Biochemist: The target is a TIR domain-containing protein from the Terrabacteria group, possibly just one domain of it.

Its sequence is: MGTSVTVVLIGKETLDREYVKYEIQESYKRGNAILAVNIGKIKDFNQMTTTSQSVIKIIGQKPDGEYLWFDEIIDGQYDYISDDGYNNLGTWIDSAAYKKGK

The starting design, an 89-residue minibinder, is: MKIKIKLKEPFTEKIGDLTLVIEKIGKNKVYVILYDENGKELSAHVDYEDLEDAEKKISPAVKHLIKKLKKSSKVKVPKDYEDLEIKIQ

In silico complex, binder last:
Amino acid sequence: MGTSVTVVLIGKETLDREYVKYEIQESYKRGNAILAVNIGKIKDFNQMTTTSQSVIKIIGQKPDGEYLWFDEIIDGQYDYISDDGYNNLGTWIDSAAYKKGK
Amino acid sequence: MKIKIKLKEPFTEKIGDLTLVIEKIGKNKVYVILYDENGKELSAHVDYEDLEDAEKKISPAVKHLIKKLKKSSKVKVPKDYEDLEIKIQ
């Protein structure tokens, strides 16, 4: 119902990148639903996979000085391969938006 | 609770029923891992700018993991875990 959803595609080092942390922080401030999707099992051009970084990660700091933990603010977590993201990504997005809009 | 560690080598310590592992995994990254008695694990990846920053982040990471494990399972931890302080030598 009009809730924006930010989809964070989690590879090996995604949450280490300052630009990514910033975008997640801004999404959180705006009240967007935030969906974590592990993509490490997706094969690249050379048939190679990688790992997906843990979502238990400090991505910022709240006004009260406490750390902002990514795992505490996500509205869903899935693995693109294991959870059949090709067919289900839209459903995951709708679910995240519903949970955030309640 | 006060724990002293060296990031040059893996660190392992018991906290009640849990096993804490802290291990440097890159230039400025450390894994903080908790194992329960059944072998279930949760881990946090902590990136840091320098050792002072690492010290400030590792203690909250351990406490965050303990809180998560307590929500999802019955684990016994010393009640002073909330005062946990990790110092890097």

Where do they meet?

Structural biologist: All structures and outcomes here are computed, and none is measured. The site centres on the target's I56 and I58 in a loop and Y67 and W69 in a strand, bordered by polar and charged residues. The binder's fifth strand makes backbone hydrogen bonds to that loop, while its first helix covers the hydrophobic side chains. Each variant is compared with the reference, the best design so far.

Biochemist: What do K57R and L65H do together?

Structural biologist: Predicted binding is greatly reduced. In the binder's helix, K57 lies against target I58 and Y67, and L65 against target I56. The variant cannot be placed reliably. Histidine may be too polar for I56, but either replacement could be responsible.

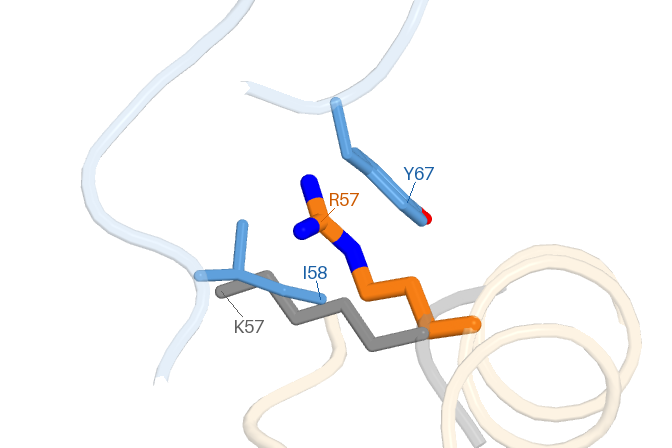
K57R beside target I58 and Y67, with the old side chain gray, the new one orange and target residues blue. Here and below, any dashes link polar atoms that lie close in one sampled model; the description keeps to bonds found in a majority of the models.

Biochemist: And D47A, in the fifth strand?

Structural biologist: It is predicted to impair binding. The aspartate forms salt bridges with target K21 and K57, whereas alanine only grazes the latter. Those bridges apparently outweigh any repulsion from the target's nearby D16 and E18.

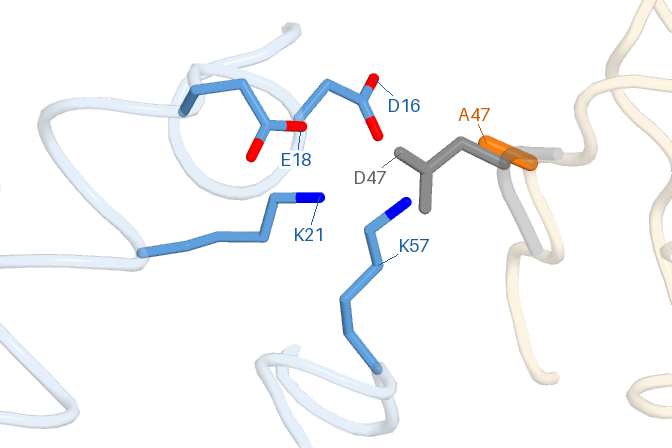
D47A with target D16, E18, K21 and K57.

Biochemist: How about K57T with A61P?

Structural biologist: Predicted binding is sharply reduced, with no dependable pose. Binder A61 normally rests on target W69. Proline may distort the helix there, and threonine may not reach target I58 and Y67, though their effects cannot be separated.

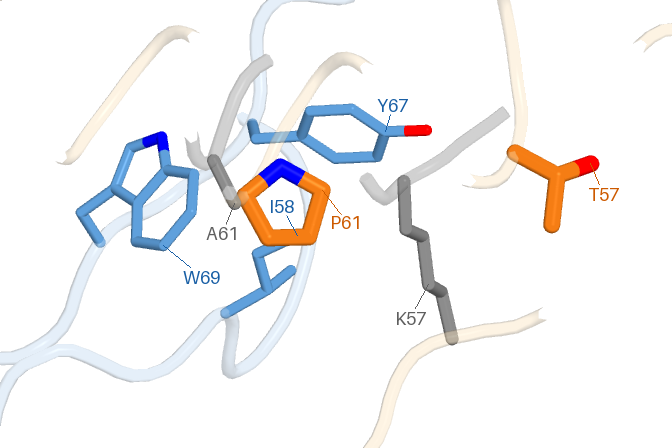
K57T and A61P near target I58, Y67 and W69.

Biochemist: What does H64Q do?

Structural biologist: It is predicted to impair binding severely. This helix histidine touches target W69, D71 and E72 and hydrogen-bonds to D71. With glutamine the binder's placement is uncertain, suggesting that an amide cannot stand in for the ring.

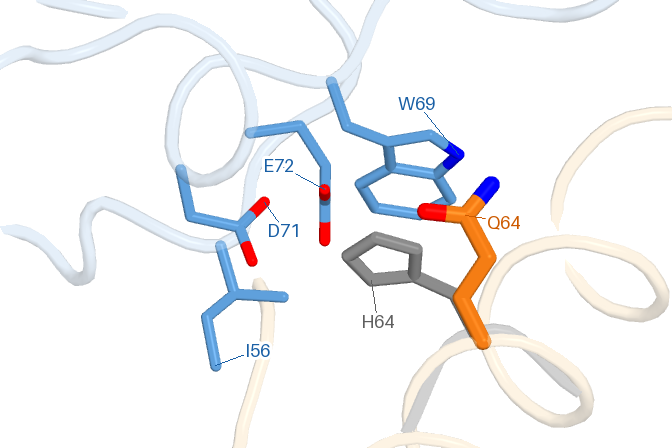
H64Q overlaid on the earlier pose, with target I56, W69, D71 and E72.

Biochemist: And A44F with K56R?

Structural biologist: Predicted binding is greatly reduced, and no clear arrangement emerges. In the reference, strand residue A44 sits against target I56, while helix residue K56 just brushes target Y67. Phenylalanine may be too bulky, but the arginine could also contribute.

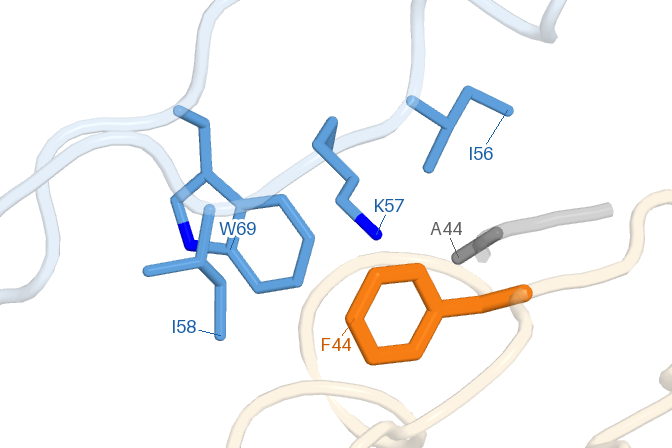
A44F among target I56, K57, I58 and W69.

Biochemist: What about K56A with H64N?

Structural biologist: The pair is predicted to impair binding heavily, leaving no trustworthy pose. Like glutamine, asparagine lacks the ring that meets target W69, although removing the binder's K56 may matter too.

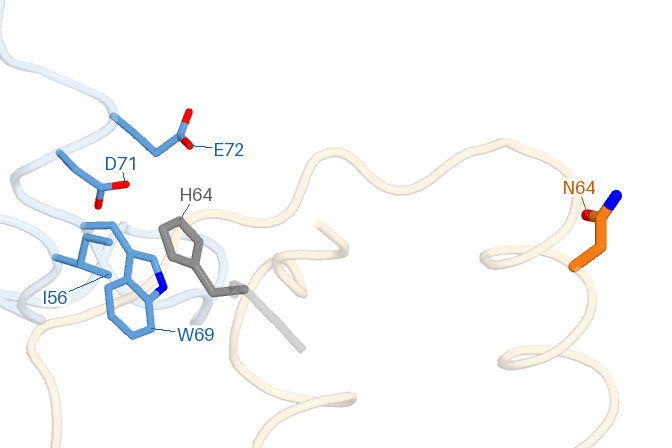
H64N overlaid on the earlier pose, with target I56, W69, D71 and E72.

Biochemist: How do S43A and A44H fare?

Structural biologist: Predicted binding is greatly reduced. Histidine hydrogen-bonds to the backbone of target I56 and touches target K57 and W69. However, the backbone bonds from binder 43 to target S54 and from binder H45 to target I56 disappear, as does binder K57's contact with target I58. The larger side chain may be prying the strand away.

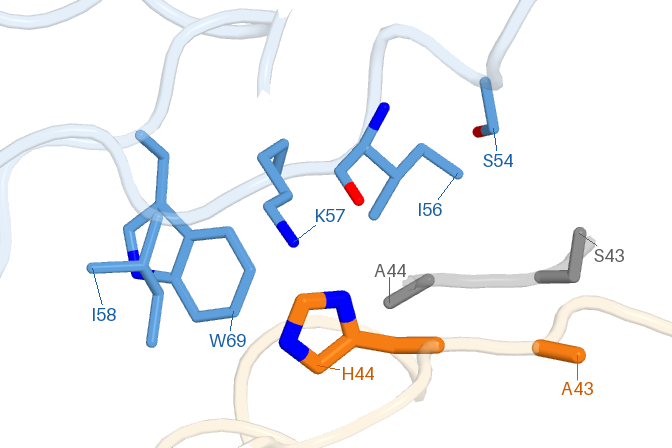
A44H and S43A with target S54, I56, K57, I58 and W69.

Biochemist: And A44E with A61P?

Structural biologist: Predicted binding is again much reduced, without a reliable complex. Two alanines that meet target I56 and W69 give way to a charge and a helix breaker, either of which might be disruptive.

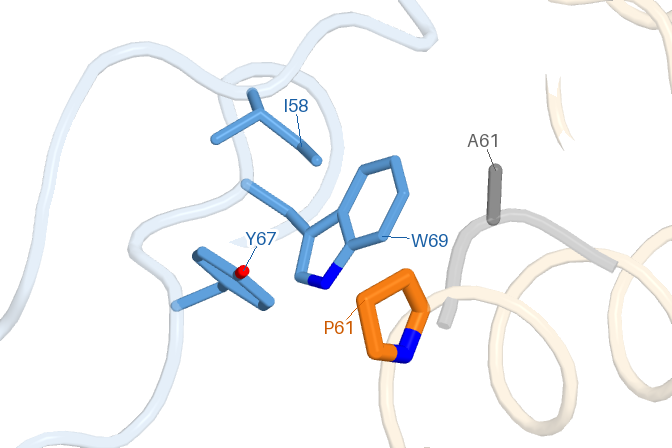
A61P beside target I58, Y67 and W69.

Biochemist: What happens with K57I?

Structural biologist: It is predicted to impair binding severely. Isoleucine still meets target I58 and Y67, but binder H45 loses its backbone bond to target I56, and binder H64 its packing against target D71. The branched side chain may shift how the binder sits.

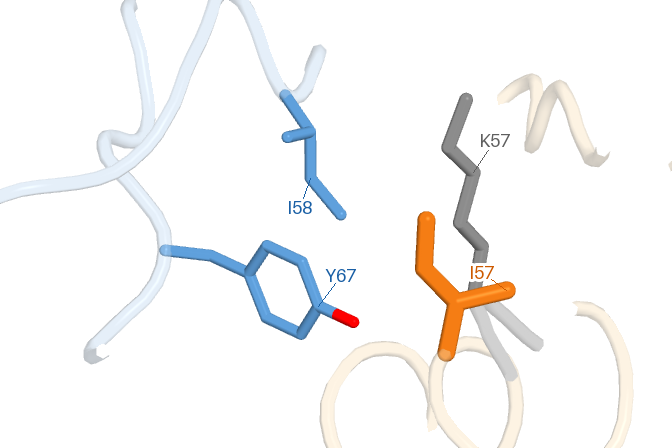
K57I with target I58 and Y67.

Biochemist: And its neighbour, K56L?

Structural biologist: Predicted binding is greatly reduced, and the pose becomes uncertain. The lysine hardly reaches target Y67, so the contacts do not explain this.

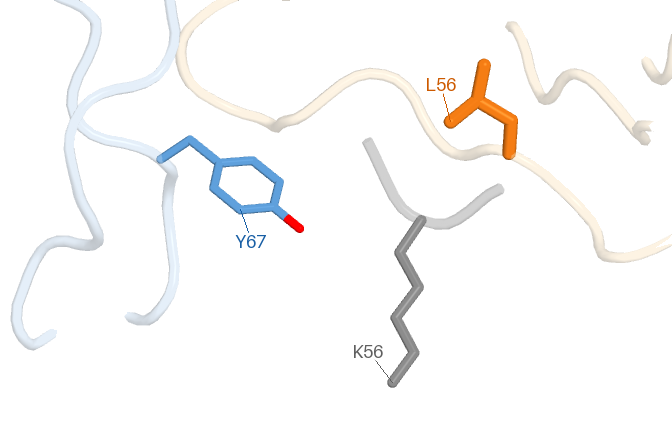
K56L overlaid on the earlier pose, near target Y67.

Biochemist: What about P60E with L69I, both in the helix?

Structural biologist: Predicted binding is improved, and this variant becomes the reference. Glutamate lies against target Y67 as proline did, while binder position 69 has no lasting target contact either way. Removing proline may steady the helix, but neither replacement can be credited alone.

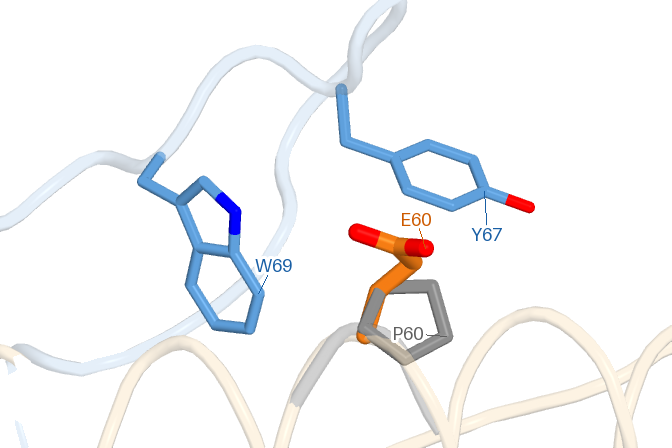
P60E near target Y67 and W69.

Biochemist: How does K57M do on that background?

Structural biologist: It is predicted to impair binding. Methionine touches target I58 and Y67 just as lysine does, so these contacts offer no clear reason. The lysine stays.

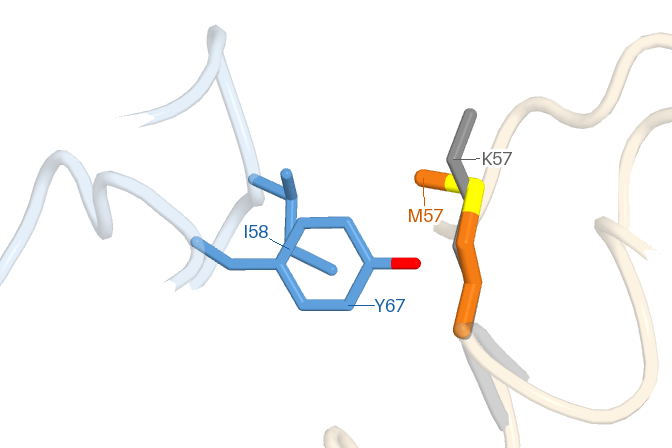
K57M with target I58 and Y67.

Biochemist: And L42F, in the fifth strand?

Structural biologist: Predicted binding is essentially unchanged. Leucine leans on target I56, whereas phenylalanine finds no consistent partner, so this contact seems dispensable. The reference keeps leucine.

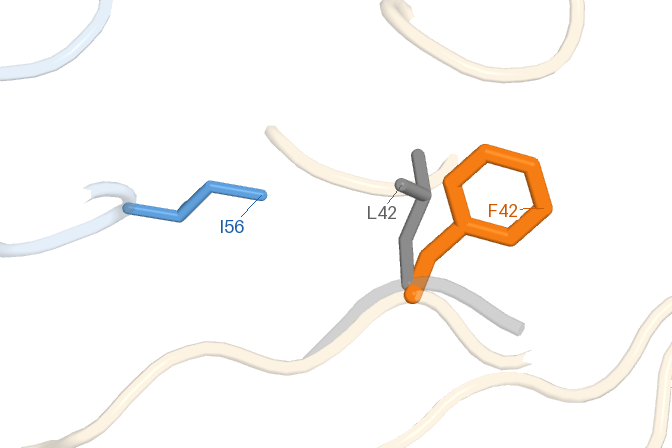
L42F near target I56.

Biochemist: What do D47Y and K68L do?

Structural biologist: Predicted binding is greatly reduced. Tyrosine gives up the salt bridges to target K21 and K57. In the helix, leucine retains contact with target I56 but loses the bridge to target D71. A new bridge from binder K67 to target E72 apparently cannot compensate.

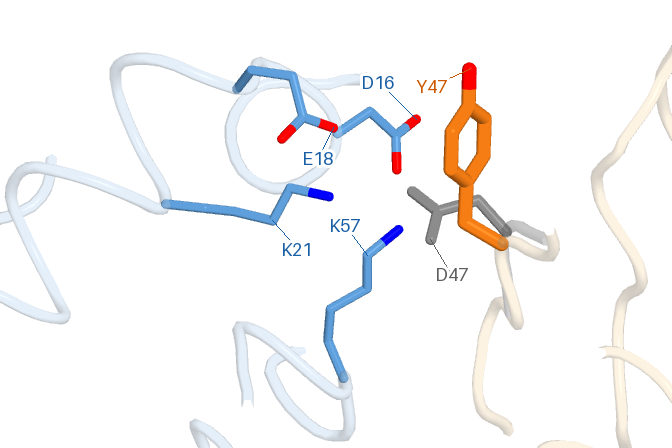
D47Y with target D16, E18, K21 and K57.

Biochemist: How about H45D, in the same strand?

Structural biologist: It is predicted to improve binding and is carried forward. In the reference, histidine touches and hydrogen-bonds to target Q53. Aspartate preserves this, adding a salt bridge to target K57 and backbone hydrogen bonds with target I56 and K57. That fuller engagement of the loop probably outweighs having target D16's negative charge nearby.

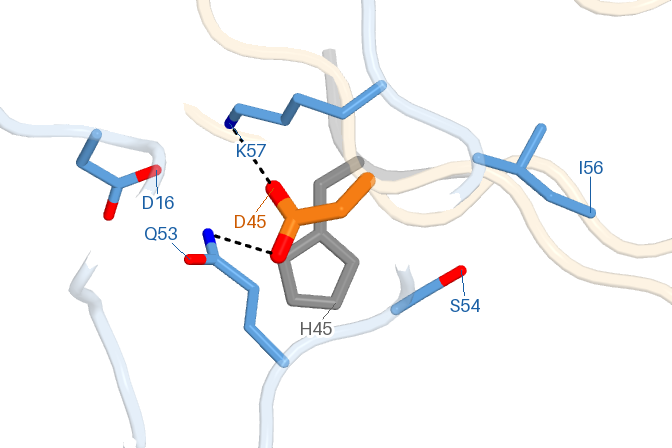
H45D with target D16, Q53, S54, I56 and K57.

Biochemist: And Y31K with A61V?

Structural biologist: Predicted binding is improved, so both join the reference. Alanine only skims target W69 on this background, while valine nestles against target I58 and W69, plausibly filling spare room. Position 31, in the binder's fourth strand, has no stable target contact before or after, yet may act indirectly. Binder K29 gains a salt bridge to target E13, while binder D45 loses its backbone bond to target I56 and its bridge and packing with target K57.

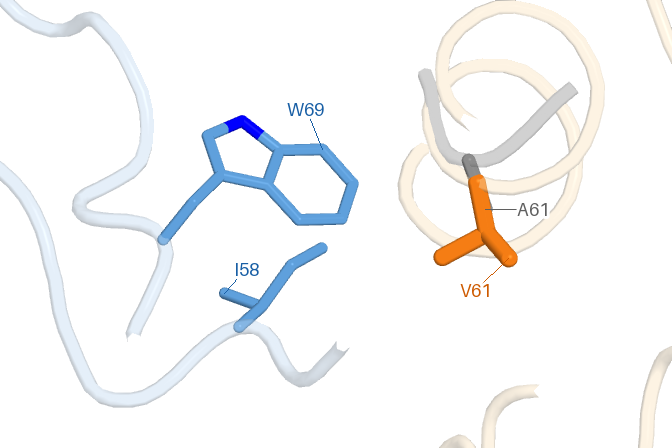
A61V beside target I58 and W69.

Biochemist: Which design is best overall?

Structural biologist: The one carrying Y31K, H45D, P60E, A61V and L69I. Its predicted binding is greatly improved over the start, and its interface is modelled with confidence.

Its sequence is: MKIKIKLKEPFTEKIGDLTLVIEKIGKNKVKVILYDENGKELSADVDYEDLEDAEKKISEVVKHLIKKIKKSSKVKVPKDYEDLEIKIQ

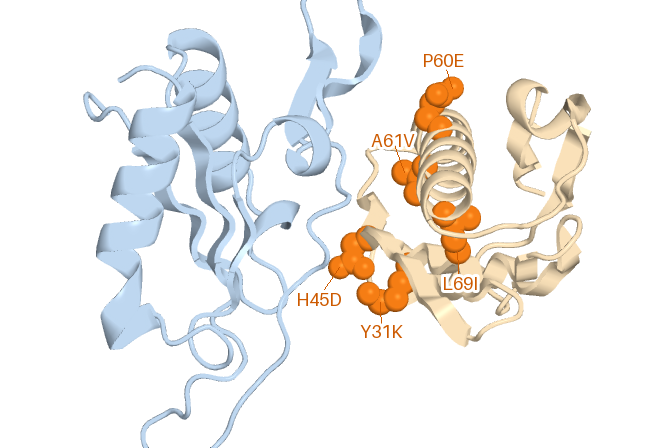
The whole final complex, with the target pale blue, the binder pale orange and side chains that differ from the start as orange spheres.

Biochemist: So what does this target want from a binder?

Structural biologist: The predictions favor a strand lying close along the target's loop, with binder S43 making a backbone bond to target S54 and a small A44 against target I56. They also favor aspartates at binder 45, facing target Q53 and K57, and at 47, bridging to target K21 and K57. Nearby, binder K29 pairs with target E13 and D16.

On the helix, the favored design sets lysine at 57 and glutamate at 60 against target Y67, and a compact hydrophobic valine at 61 against target I58 and W69. Histidine at 64 meets target W69 and D71, leucine at 65 covers target I56, and lysine at 68 bridges to target D71.

Single replacements in the binder argue against leucine at 56, isoleucine or methionine at 57, glutamine at 64 and losing the charge at 47. With less certainty, since they come in pairs, the predictions also disfavor bulk or charge at 44, proline at 61, histidine at 65 and an uncharged side chain at 68.